# Reshaping a minibinder for a Zingiberales helical-domain protein

The target was a bifunctional inhibitor/plant lipid transfer protein/seed storage helical domain-containing protein from Zingiberales.

Target sequence: MEFLRTAAMAILLLSMTFESGEAVCNMTQEGFDACKPSVTPPNPPPPSAACCKALANADLPCLCSYKNSPLLPALGIDPGLAMTLPPKCNLKLPANC

Starting binder: NNESPAAKKARVLRPIATLLKMLLRDIERAAKEGGEEAEKEIKKLKEQRRLVAEEFEKEAASN

Predicted starting complex, target first:
Amino acid sequence: MEFLRTAAMAILLLSMTFESGEAVCNMTQEGFDACKPSVTPPNPPPPSAACCKALANADLPCLCSYKNSPLLPALGIDPGLAMTLPPKCNLKLPANC
Amino acid sequence: NNESPAAKKARVLRPIATLLKMLLRDIERAAKEGGEEAEKEIKKLKEQRRLVAEEFEKEAASN
């Protein structure tokens, strides 16, 4: 238990010191920022060109693995809106998404 | 896949740590703008970061 907690803190600290290329599922912060209004109720606007470009470069199967994660509501992301977003950019969701 | 328990935990935790860094960066950018709208955004971002950090600790503590 304590070893795993210590290792987790080390991972957190190492991630906080790295400066280049930070991404989750190939989505950079710019991509997340661009798409966030379109996955936040109420009255989400259509996805911007920047959002659709970011999604086109993203690892959609990786993003799909978070569909039931508590991280989505923690970030203010509506899971239902998030699942509708790639089709609005003319992108296909993975079969199990 | 014969991934060790420690390696699996690191793989699960790394994306969450990255999200915490992104949220910190958003807070810092809002603080540079200043003003009442920026303060409201910072309050929202800090709560989001707190909730994501709770998820990090929950995953770090799990077996």

All the structures and changes in binding described here were computed, not measured.

## The middle of the first helix

With the swap M22W, affinity for the target was predicted to increase. M22, on the binder's first helix, had rested against target A23, T28, Q29 and F32, with a backbone hydrogen bond to Q29. Tryptophan kept all of this and also reached E22 and V24 in the target's loop, although binder L19 lost touch with V24. The broad ring probably helped by covering more of the surface where loop meets helix. This variant became the parent, the design on which further swaps were made.

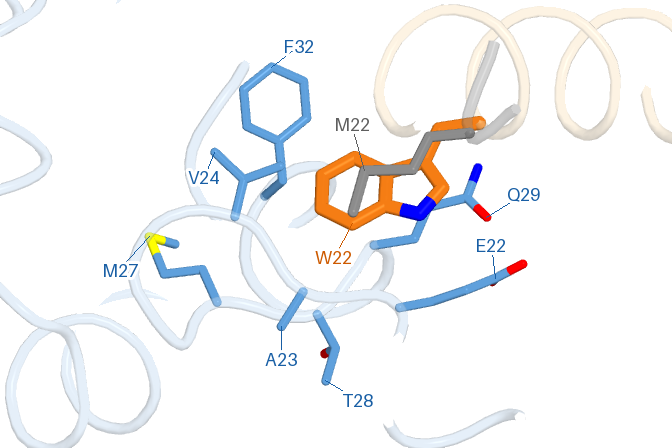
M22W, with the old side chain in gray, the new one in orange and target residues, including E22, V24, Q29 and F32, in blue. These views use one predicted model apiece and draw its polar contacts as dashes; the text counts only contacts that most of the models share.

As for R29M, the binder was expected to bind about as well as before. Binder R29 had formed a salt bridge with target D33 in the starting design, but in the parent it only grazed target Q29. Methionine made no lasting contact, so little seemed to be lost or gained. R29 stayed.

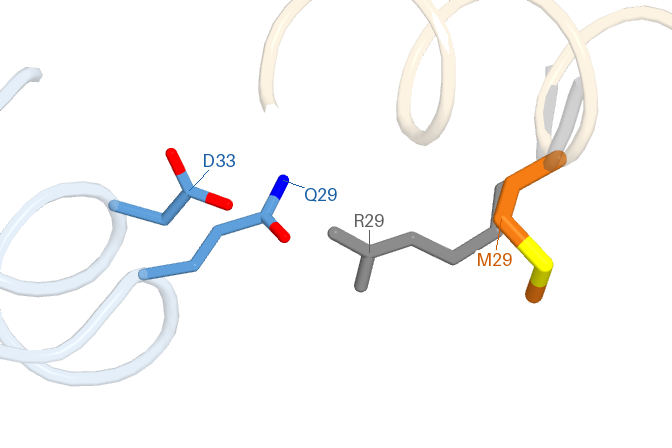
R29M, shown with target Q29 and D33.

The modelled effect of K21N on binding was neutral. Binder K21 had leaned on target E22 and formed a salt bridge with it, whereas the shorter, uncharged asparagine only brushed E19 and E22. Salt bridges exposed to water often contribute little, which may have been the case here. The parent kept its lysine.

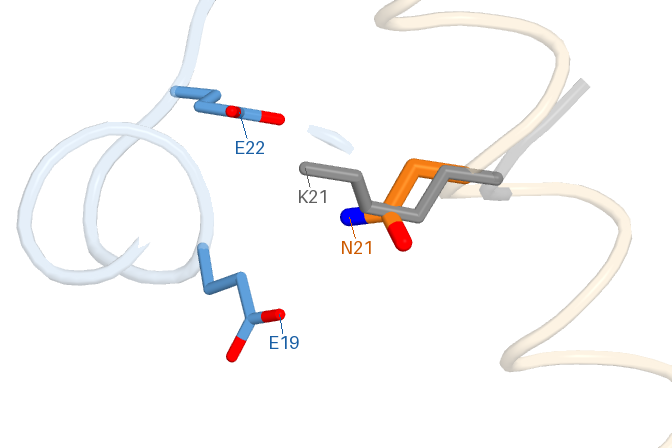
K21N, shown with target E19 and E22.

## Leucines and polar neighbors

With L19M, predicted affinity stayed where it was. Binder L19 had nestled against target L71 and L75. Methionine held on to L71 and traded L75 for Y66. One flexible hydrophobic side chain could apparently stand in for another on this greasy patch, but with no gain, the swap was not carried forward.

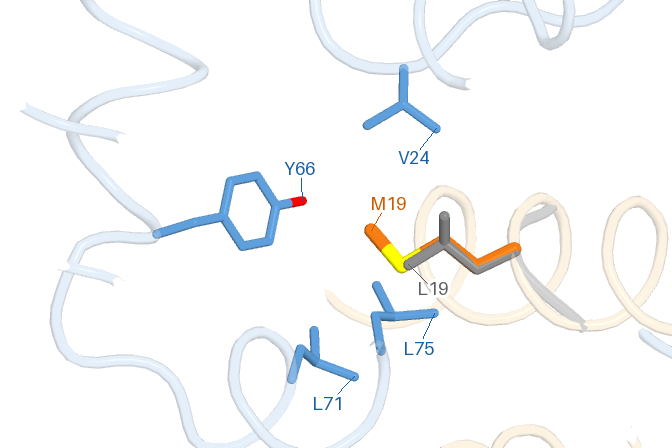
L19M with target V24, Y66, L71 and L75, the old binder laid onto the new pose.

Compared with the parent, R25S produced equivalent binding in the model. Binder R25 had made a salt bridge with target E22, and had both touched and hydrogen-bonded to Q29. Serine retained only the hydrogen bond. Once again, a charge pair with E22 looked dispensable, though the parent remained as it was.

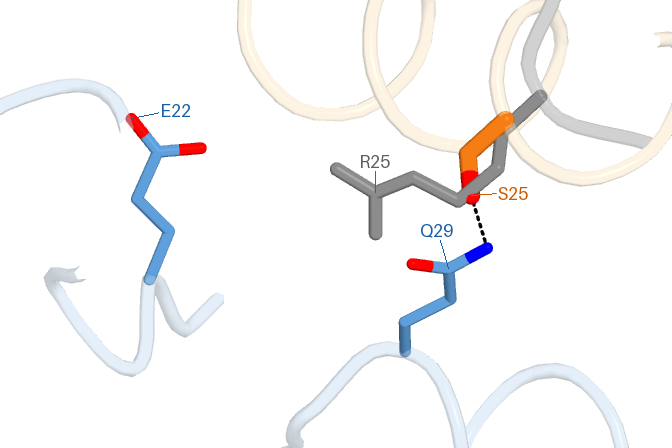
R25S, shown with target E22 and Q29.

In the case of L19K, affinity was predicted to fall sharply. Where the binder's leucine had met target L71 and L75, there were no new contacts to inspect, because the variant could not be docked with confidence. Since methionine had been tolerated, the likely problem was charge: lysine would have to give up water to enter a hydrophobic patch that offered no compensating partner. The swap was dropped.

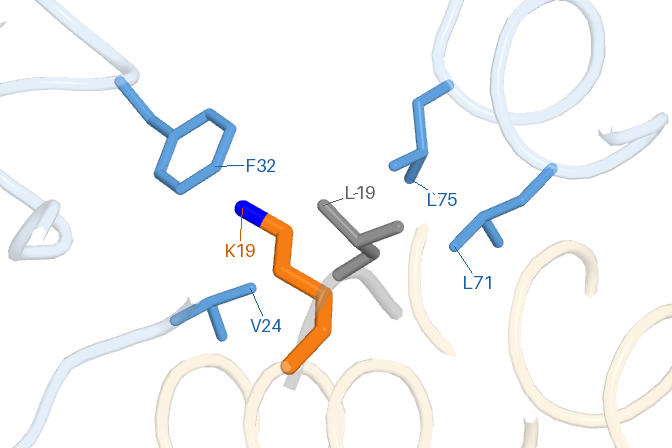
L19K, shown with target V24, F32, L71 and L75.

As for L23S, the binder ended up binding far worse in the prediction. L23, a helical turn along from L19, had lain against target L75, and the serine variant yielded no reliable pose. A small polar side chain probably left that hydrophobic surface uncovered, and it may also have weakened the binder's own helix packing. L23 was retained.

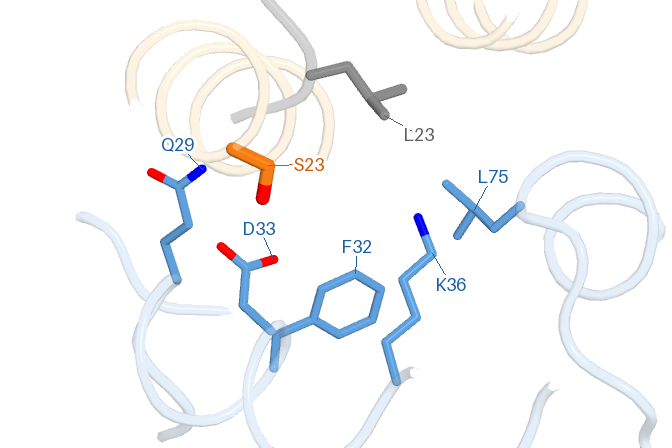
L23S laid onto the earlier design's pose, with target Q29, F32, D33, K36 and L75.

The effect of R25K, judged against the parent, was computed to be neutral. Lysine still lay against target Q29 but made neither the arginine's hydrogen bond to it nor the salt bridge with E22. Together with the serine variant, this suggested that no single interaction of binder R25 was essential. The arginine stayed.

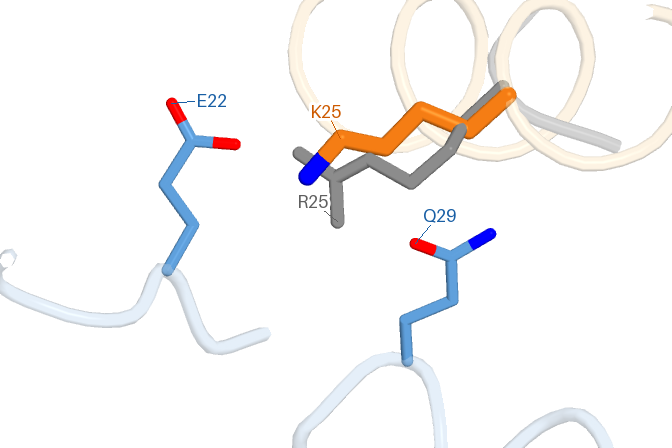
R25K, shown with target E22 and Q29.

## The early turns of the first helix

With P15D, the binder's predicted affinity rose. Binder P15 had touched only target V24. Aspartate kept that contact, reached target Y66 and hydrogen-bonded to it. The pose also shifted: binder R11 gained hydrogen bonds to target S65 and Y66, and binder V12 settled against Y66.

A carboxylate is a good acceptor for a tyrosine hydroxyl, and removing a proline, which lacks the backbone NH that helices use for hydrogen bonding, may have let this stretch sit differently. Either could have contributed, and this variant could not separate them. M22W/P15D became the new parent.

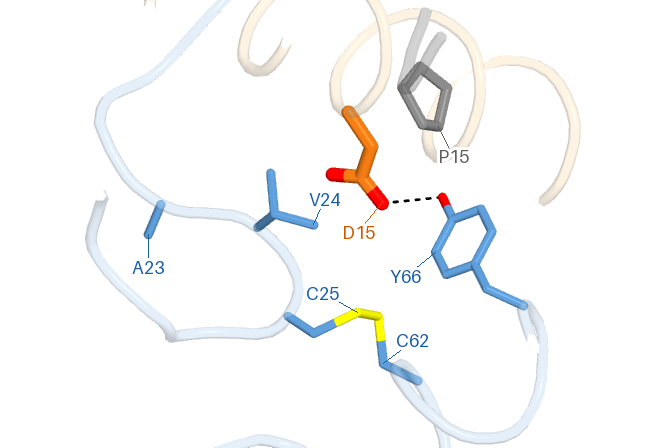
P15D, shown with target A23, V24, C25, C62 and Y66.

## Across from target Q29 and D33

Set against this parent, D26N produced equivalent predicted binding. Binder D26 had hydrogen-bonded to target Q29 while sitting close to the like charge of D33. Asparagine removed that repulsion and hydrogen-bonded to both. Elsewhere, binder L19 exchanged target L71 for F32, and binder Q48 gained a hydrogen bond to target K36. The contacts looked more favorable and did not explain the lack of improvement. D26 stayed.

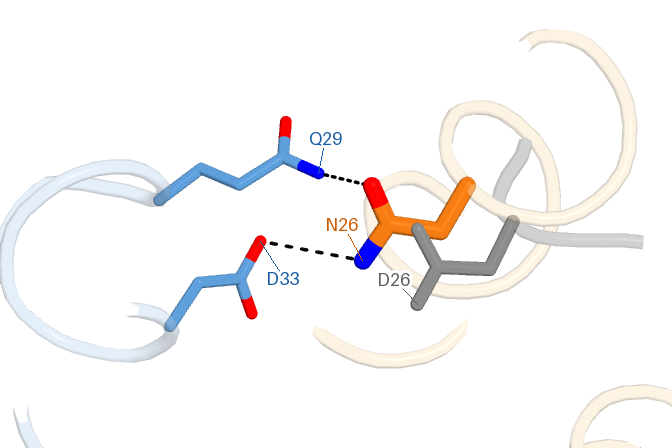
D26N, shown with target Q29 and D33.

With R29N, affinity was expected to stay put. Binder R29 still only skimmed target Q29, and asparagine found no steady partner. Like methionine before it, it seemed to sit too far out to matter, and it was not adopted.

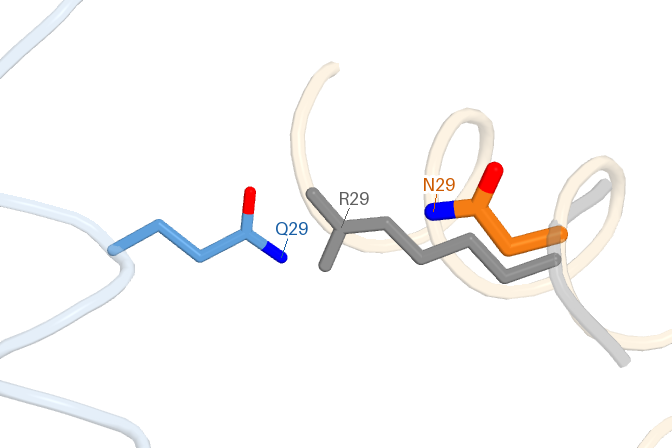
R29N, shown with target Q29.

As for D26V, the modelled binder ended up binding much worse. Valine lost the hydrogen bond to target Q29 and scarcely reached either Q29 or D33. The losses extended along the helix: binder R11 let go of target S65, R14 no longer rested on target S20, and K21 lost a hydrogen bond to the backbone of target G21.

Asparagine had shown that the negative charge was optional, so the position probably needed a hydrogen-bonding group facing these polar residues. Valine's branched shape is also a modest fit for a helix, which may have added to the cost. The swap was discarded.

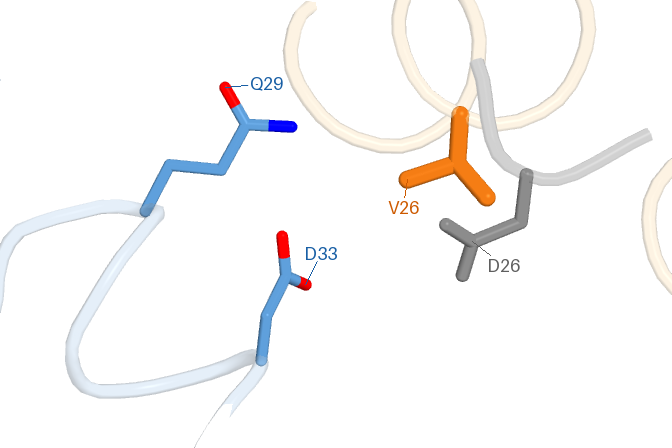
D26V, shown with target Q29 and D33.

## The edges of the interface

The predicted effect of A17S was neutral. Binder A17 had touched S20 in the target's loop, while serine held no consistent contact. That small patch of packing apparently counted for little, and the parent kept its alanine.

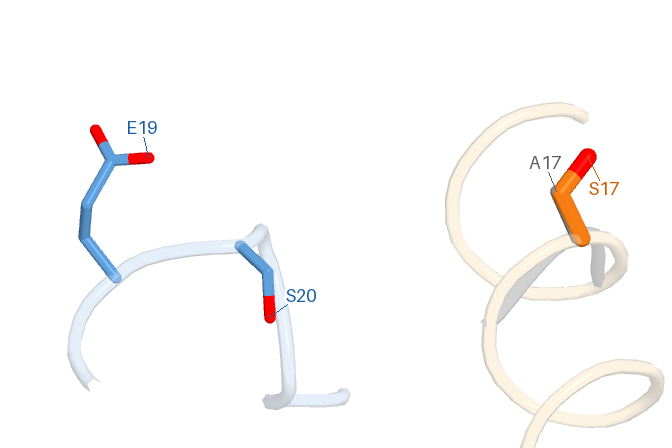
A17S, shown with target E19 and S20.

With T18I, computed affinity held level. Binder T18 had lain against target V24 and hydrogen-bonded to the backbone of G21. Isoleucine, with no hydroxyl, kept only the V24 contact. Binder R14 gained a hydrogen bond to the backbone of target A23 but stopped resting on S20, while binder K21 lost its bond to G21 and W22 lost touch with A23. The loop seemed able to accept a different set of contacts at little cost. T18 remained.

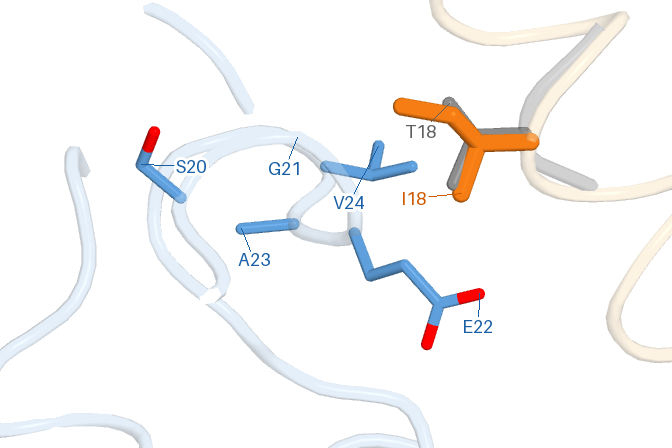
T18I, shown with the target loop from S20 to V24.

Compared with the parent, R29I was predicted to give equivalent binding. The binder arginine's glancing contact with target Q29 disappeared, and isoleucine made no stable replacement. Charged, polar and hydrophobic side chains had now all fared alike here, as would be expected of a position outside the main interface. R29 was left in place.

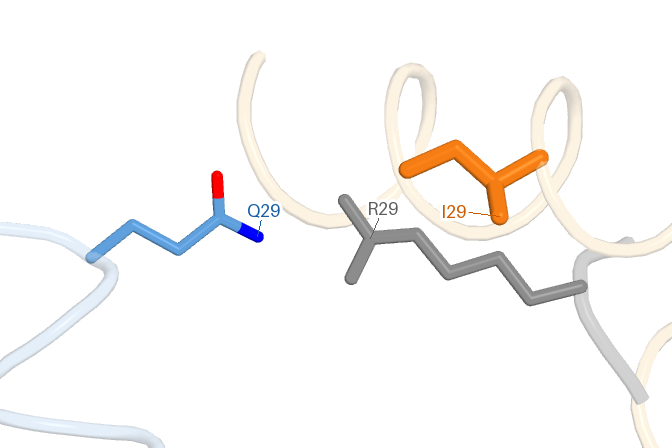
R29I, shown with target Q29.

In the case of R14Q, affinity was forecast to stay the same. Binder R14 had rested on target S20 and hydrogen-bonded to its backbone. Glutamine only brushed G21, and binder K21 lost its hydrogen bond to the G21 backbone. These links to the loop again appeared to be expendable, and the parent was unchanged.

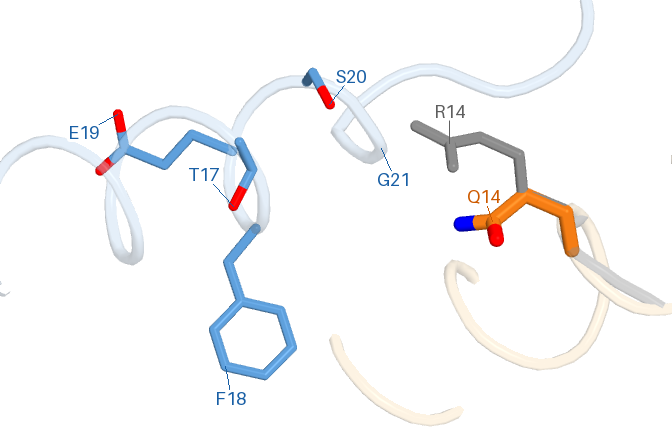
R14Q, shown with target residues T17 through G21.

## The whole interface

The best design overall was M22W/P15D. It was predicted to bind far better than the starting binder, and its interface was modelled with confidence.

Final binder: NNESPAAKKARVLRDIATLLKWLLRDIERAAKEGGEEAEKEIKKLKEQRRLVAEEFEKEAASN

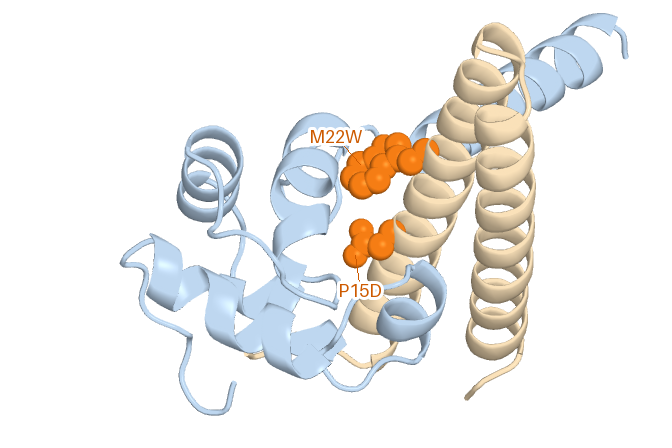
The final complex, with the target in pale blue, the binder in pale orange and the side chains that differ from the start as orange spheres.

## What this target wants

The predictions favored a hydrophobic center on the binder's first helix. Position 22 did better with a large aromatic side chain, spanning target V24, T28, Q29 and F32. Position 19 suited leucine or methionine near target L71, and position 23 favored leucine over serine against target L75. Binder I16 and the second helix's Q48, L51, V52 and E55 also covered the target surface from P70 to L75, but were never varied.

On either side of that center, the models favored polar side chains with hydrogen-bonding partners. These were aspartate in place of proline at binder position 15, facing target Y66 alongside binder R11 and V12, and aspartate or asparagine at position 26, facing target Q29.

Binder positions 14, 17, 18, 21, 25 and 29 tolerated the swaps tried without a predicted gain, and neither salt bridge to target E22 seemed necessary on its own. The changes the predictions argued against were a charge like lysine's at position 19, a small polar side chain at 23, and a hydrophobic one such as valine, unable to hydrogen-bond, at 26.